# Side-chain replacements in an antibody against dUTP diphosphatase

A lone histidine, in a loop among charged and hydrophobic neighbours, marks this site on dUTP diphosphatase from Candidatus Uhrbacteria. The binder is an antibody Fv, numbered sequentially along each chain. Every structure and binding outcome here is computed, not measured.

Target: MSLVLKVKKLDPRAQLPRYALTGDAGLDIFCLDAVVIPPHERVVVHTGVAIEIPAGFVGLMWDRGGHAAKRGLTNMGGVYDSGYRGEVLPILYNTTEAPVTLETGSGVSQLLIQTVENVEFSEVEELSSSERGENRWSSTGV

Starting Fv: VH: QVQLVQSGAEVKKPGSSVKVSCKVSGGFGIMDYFNWVRQAPGQGLEWMGRILTIVGETNYAQKFQGRVTITADESTSTAYMELSSLRSEDTAVYYCARLDLKNLETIWGQGTMVTVSS VL: DIQMTQSPSSLSASVGDRVTITCQASQDIGKLLNWYQHKPGKAPNLLISDASNLETGVPSRFSGSGSGTHFTFTISSLQPEDIATYYCQHSFVTRPTTFGQGTKLEIK

Folding the sequences together gives this model.
């Protein structure tokens, strides 16, 4: 059974999230209006869409690889809980010395929908030993 | 229940400014929009502007652009609307309204009467 | 800013009558339209969101329909407590919003 993501337009001009290619991990997220991101600044990007993530899942907002590699942009604050009903608002940071412009309707980020667990915490005085932990220090004689 | 409590009535002279406050019980949510709406005597409702509190982003109605400033102070959970260069036609009841994004509902303050008279 | 035009500006009707108010947007707003009831001395009260979605606690005699640029608001059987001014408003969060000029409803 396919998982369903409910999406509402908050502006008729909004573009719905979509997978660009079959098998893509992330949904493309589009800006509603052109965005200018000043050097070493962050901006909140309006998408004009809201989503309803099913219980037991989380939305993870990730960089588009081209924006990261070619434009020097990265996402910040990318966790969307299943209870969130507000506008999808990617936060983009410009790591470069020059302003970056994204045109109206551009793909700005991608959104992954994943299962997520809610854990119970147990405070302990000691953690279990593991072979990985010991191997990490084996070059120094541990 | 979330409640919005506004500051009290004010009487102002033409040319002065007014700053109305709107305190939110329980604090700001991460993605709250606060709207300001007024109604002059015998007139309809008039949207003035709003603020997205997480980043301080504002939008203003064109009619009020240049005269209205909307701000928010997260530490006191209070939104503000300041209207400058007051005229007699600015006499109105001013409302704040919070968009409740969890339920997509709007919750209103009680209103603040501002009277502008010479 | 998007203009919202209501018709009629005022309306007088009898208890039990069906009342219809229309709202025209200057641009396509999809279904992003709210209807408010406003009584003197009180804050506006949201009755209908998204053109047709009846808000919790609102009597079922209220309804709305439409999309794009043309919208209707209906009271199926007018009650004495429905005396108020009614407003449409487009509900964009990403752009400035506007109210219609209002429709004053009175009971004969």

Each mutant is built on and compared with the current lead, initially the starting Fv.

## Heavy-chain Leu104→Pro

Leu104, in CDR-H3, grazes target Arg85. In the presence of Leu104→Pro, predicted binding appears unaffected, and the lead stands. Proline makes no steady contact, but there was probably little to lose.

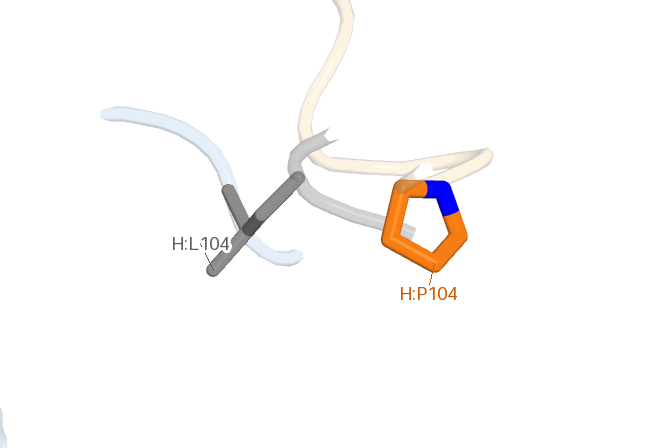
Heavy-chain Leu104→Pro, old binder overlaid on the new pose, with old side chains gray, new ones orange and target residues blue (none is near enough here). Only one of the repeated predictions is pictured each time, with dashes for its possible hydrogen bonds; a bond that most other predictions lack is treated as absent in the text.

## Light-chain Thr94→Ser

Thr94, in CDR-L3, hydrogen-bonds to target Asp11 and rests against target Leu32. If you make this replacement, predicted binding goes up, and the mutant becomes the current lead.

Serine lies against target His46 instead. Heavy-chain Lys102 gains a backbone hydrogen bond with target Arg85, and light-chain Val93 reaches target Glu87. Shedding a methyl group may let the Fv settle differently.

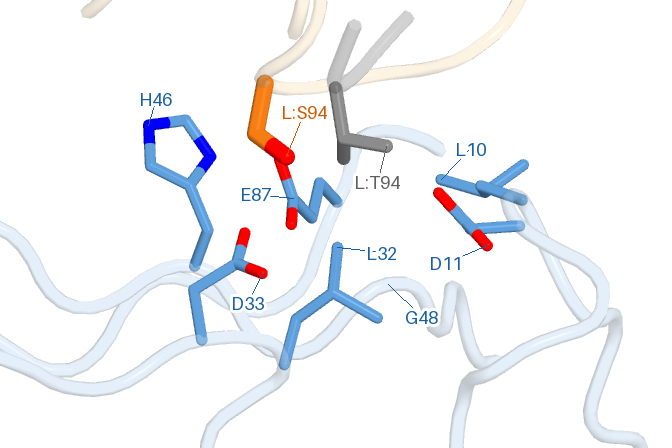
Light-chain Thr94→Ser near target Asp11, Leu32 and His46.

## Heavy-chain Glu57→Asp with light-chain Val93→Thr/Ser94→Thr

Glu57, in CDR-H2, hydrogen-bonds to target His46, and both it and Ser94 lean on that residue. Val93 touches target Leu10 and Glu87. The predicted change in binding is a large decrease, so the lead stands.

Asp57 keeps only the hydrogen bond, Thr93 grazes Leu10, and Thr94 resumes its original contacts. CDR-H3 loses its backbone bonds to target Arg85 and Gly86. Undoing the serine plausibly contributes.

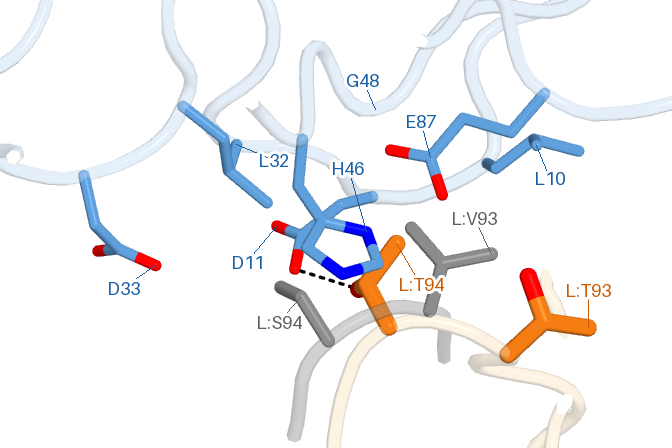
Light-chain Val93→Thr/Ser94→Thr near target Leu10, Asp11 and His46.

## Heavy-chain Tyr33→Phe/Leu101→Thr/Leu104→Asp

Tyr33, in CDR-H1, brushes target His46 and Glu87. In CDR-H3, Leu101 sits against target Gly86, bonded backbone to backbone, and Leu104 meets target Arg85. With these replacements, predicted binding appears greatly diminished, and the lead stands. No reliable pose emerges; swapping two leucines for polar residues may cost packing.

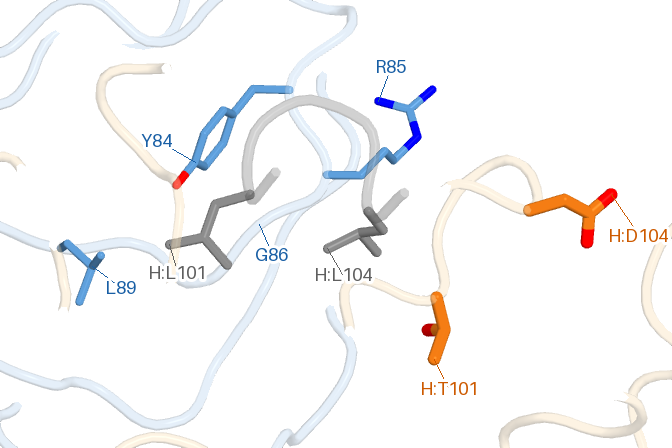
Heavy-chain Leu101→Thr/Leu104→Asp overlaid on the earlier pose, near target Tyr84, Arg85 and Gly86.

## Light-chain Asp50→Tyr/Ser91→Leu/Arg95→Tyr

Asp50, in CDR-L2, forms a salt bridge with target Lys8. In CDR-L3, Ser91 grazes target Leu10, while Arg95 pairs with target Asp11 near the like-charged target Arg13. If you make these replacements, expected binding drops sharply, and the lead stands. The placement is uncertain, but removing two salt bridges is a plausible cause.

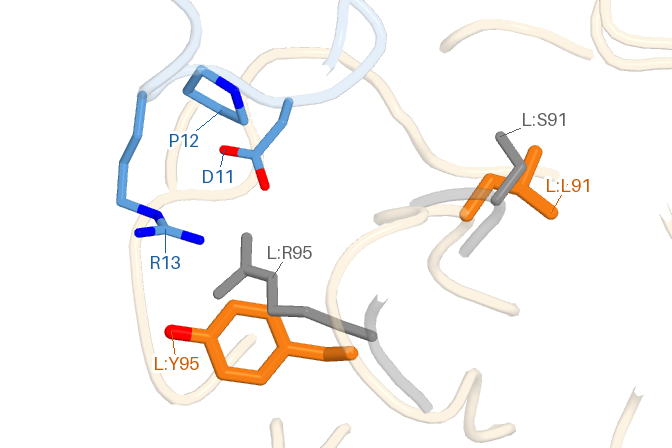
Light-chain Ser91→Leu/Arg95→Tyr near target Asp11, Pro12 and Arg13.

## Light-chain Val93→Thr

Val93 contacts target Leu10 and Glu87. The predicted change in binding is essentially none, and the lead stands. Threonine hydrogen-bonds to Glu87, and heavy-chain Lys102 gains a salt bridge with target Asp81. These polar gains may merely offset lost hydrophobic contact.

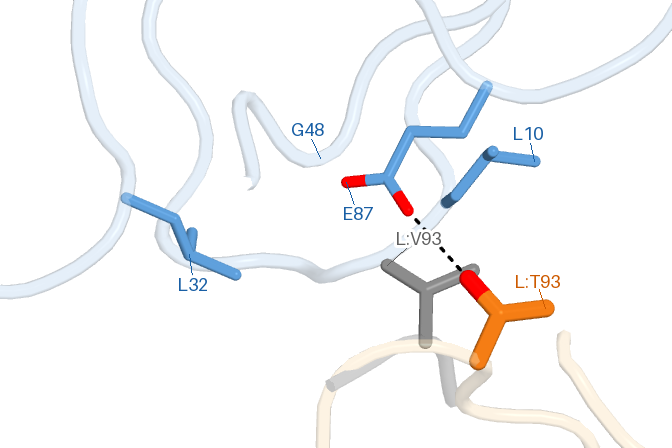
Light-chain Val93→Thr near target Leu10 and Glu87.

## Light-chain Ser94→Tyr

Ser94 rests on target His46. In the presence of tyrosine, modelled binding appears diminished, and the lead stands. The ring still meets His46, but light-chain Phe92 loses target Asp11 and Val93 loses target Glu87. As with threonine, extra bulk seems to disturb the fit.

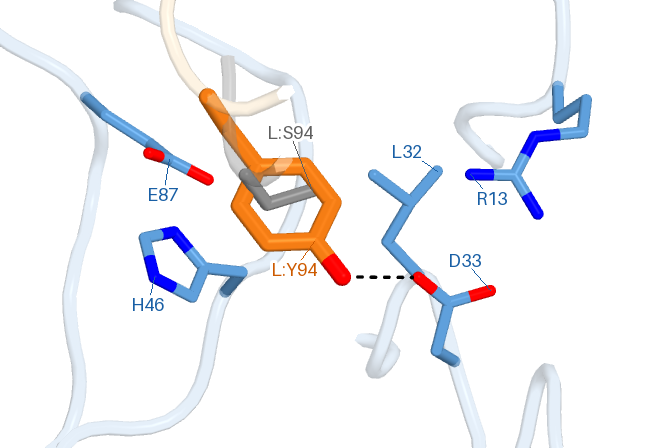
Light-chain Ser94→Tyr near target Leu32, Asp33 and His46.

## Heavy-chain Leu52→Val with light-chain Phe92→Tyr/Ser94→Asn

Leu52, in CDR-H2, brushes target Val44 and Leu89. Phe92 covers target Asp11 and Pro12, and Ser94 touches target His46. If you make these replacements, predicted binding goes far down, and the lead stands. Enlarging position 94 is one suspect, but no dependable pose is available to explain the loss.

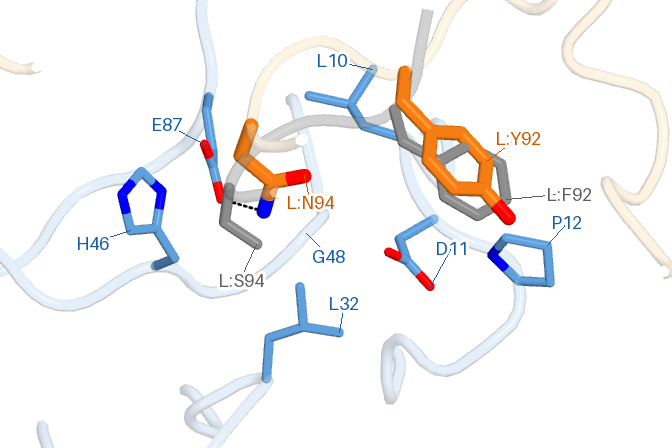
Light-chain Phe92→Tyr/Ser94→Asn near target Asp11, Pro12 and His46.

## Light-chain Asp50→Tyr

Asp50 pairs with target Lys8. For this replacement alone, the computed change in binding is a large decrease, and the lead stands. Tyrosine lies against the lysine but cannot balance its charge, suggesting that the salt bridge matters. This could also account for the earlier triple mutant containing it.

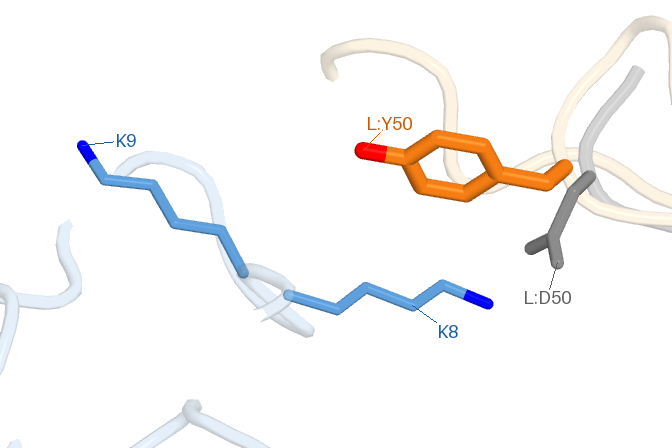
Light-chain Asp50→Tyr beside target Lys8 and Lys9.

## Heavy-chain Glu57→Tyr/Leu101→Gln with light-chain Ile29→Leu

Glu57 engages target His46, Leu101 engages target Gly86, and Ile29, in CDR-L1, grazes target Pro12. With these replacements, predicted binding appears diminished, and the lead stands.

Tyr57 turns to target Val44, touching it and hydrogen-bonding to its backbone. Gln101 keeps Gly86 and adds a backbone bond with target Arg85, while Leu29 still grazes Pro12. Leaving His46 may be the cost, though no mutant isolates it.

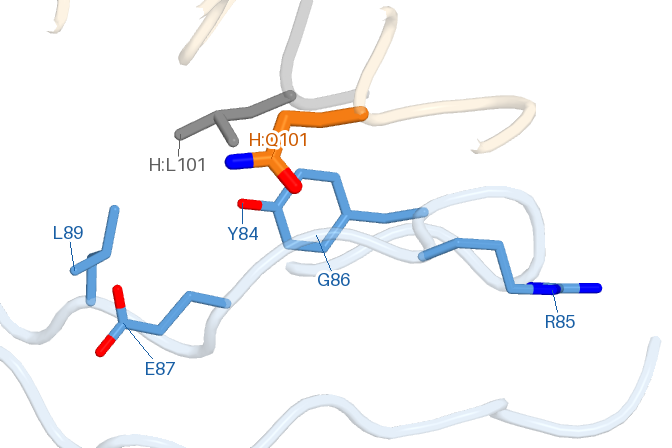
Heavy-chain Leu101→Gln near target Tyr84, Arg85 and Gly86.

## Heavy-chain Glu57→Asp/Lys102→Glu with light-chain Phe92→Tyr

Glu57 holds target His46, Lys102 lies along target Tyr84 and bonds to the target Arg85 backbone, and Phe92 covers target Asp11 and Pro12. If you make these replacements, expected binding falls steeply, and the lead stands. No trustworthy pose results. Repulsion between Glu102 and target Asp81 is one possibility.

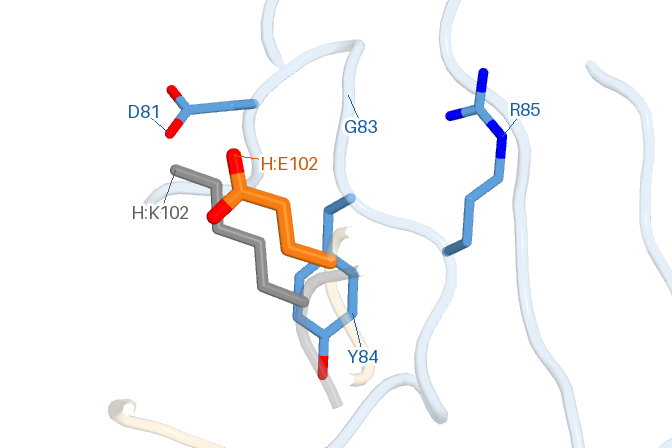
Heavy-chain Lys102→Glu near target Asp81, Tyr84 and Arg85.

## Heavy-chain Asp32→Glu with light-chain Phe92→Val/Val93→Thr

Asp32, in CDR-H1, has no steady contact. Phe92 meets target Asp11 and Pro12, and Val93 meets target Leu10 and Glu87. The predicted change in binding is an increase, making this mutant the current lead.

Glu32 stays off the target, and Val92 keeps both contacts. Thr93 touches Leu10 and hydrogen-bonds to its backbone and to Glu87. Light-chain Ser94 reaches target Leu32, and Arg95 no longer sits close to target Arg13. Thr93 alone made no clear difference, so the smaller Val92 may help the loop seat itself.

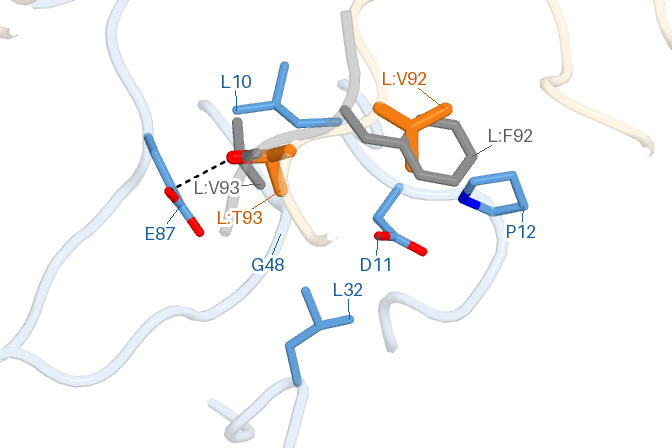
Light-chain Phe92→Val/Val93→Thr near target Leu10, Pro12 and Glu87.

## Heavy-chain Leu52→Val/Leu101→Phe/Leu104→Arg

These leucines now contact target Val44, Tyr84 and Gly86, and Arg85, respectively. With all three replaced, predicted binding appears much diminished, and the lead stands.

Val52 and Arg104 make no steady contact, and Phe101 shifts to target Leu10. Heavy-chain Tyr33 gains a hydrogen bond to target Glu87, but light-chain Thr93 loses its own, and both CDR-H3 backbone bonds vanish. A bulky ring and a positive charge near Arg85 may together dislodge the loop.

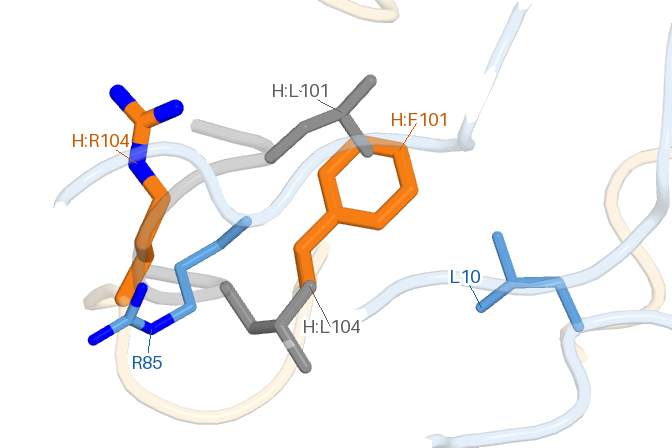
Heavy-chain Leu101→Phe/Leu104→Arg with target Leu10 and Arg85, the old binder overlaid on the new pose.

## Light-chain Gly30→Ile/Ser91→Asp/Thr97→Ala

Gly30, in CDR-L1, grazes target Pro12. In CDR-L3, Ser91 brushes target Leu10 and Thr97 has no steady contact. If you make these replacements, predicted binding goes up, and the mutant becomes the current lead.

Ile30 nestles against target Lys9 and Pro12. Asp91 and Ala97 add no contacts, and light-chain Ser94 leaves target Leu32. The added hydrophobic surface is a likely reason, though isoleucine is not tested alone.

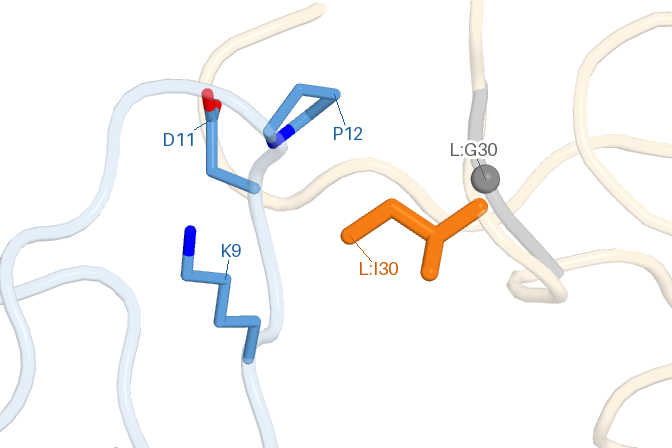
Light-chain Gly30→Ile near target Lys9, Asp11 and Pro12.

## The resulting Fv and what the site favors

The best design carries heavy-chain Asp32→Glu and light-chain Gly30→Ile/Ser91→Asp/Phe92→Val/Val93→Thr/Thr94→Ser/Thr97→Ala. Its predicted binding is far better than at the start, with moderate confidence in the interface.

Final Fv: VH: QVQLVQSGAEVKKPGSSVKVSCKVSGGFGIMEYFNWVRQAPGQGLEWMGRILTIVGETNYAQKFQGRVTITADESTSTAYMELSSLRSEDTAVYYCARLDLKNLETIWGQGTMVTVSS VL: DIQMTQSPSSLSASVGDRVTITCQASQDIIKLLNWYQHKPGKAPNLLISDASNLETGVPSRFSGSGSGTHFTFTISSLQPEDIATYYCQHDVTSRPATFGQGTKLEIK

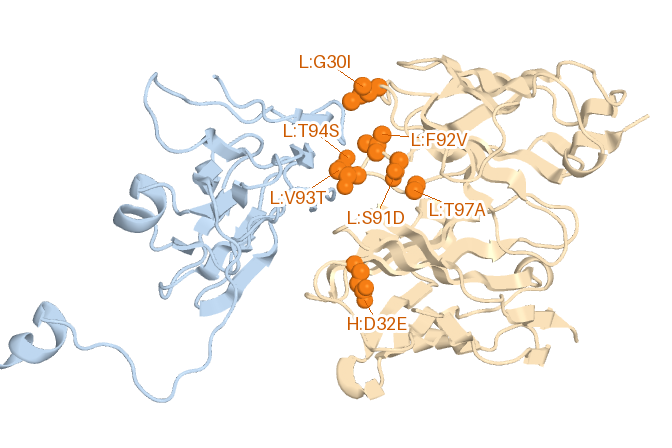
The final complex, target pale blue and binder pale orange, with changed side chains as orange spheres.

On the light chain, the predictions favor acidic Asp50 opposite target Lys8 and a small serine at 94, which ends up hydrogen-bonded to target Asp11 and Arg13. With evidence only from combined replacements, they also favor aliphatic side chains at 30 and 92 around target Pro12, and Thr93 linking target Leu10 and Glu87.

On the heavy chain, the favored arrangement keeps Glu57 on target His46, Met31 and Val55 on target Leu89 and Val44, and Leu101, Lys102 and Leu104 along target Tyr84–Gly86, secured by backbone hydrogen bonds.

The predictions most clearly disfavor tyrosine at light-chain 50 and added bulk at light-chain 94. More tentatively, they argue against shortening heavy-chain Glu57, reversing the charge of heavy-chain Lys102, or replacing heavy-chain Leu101.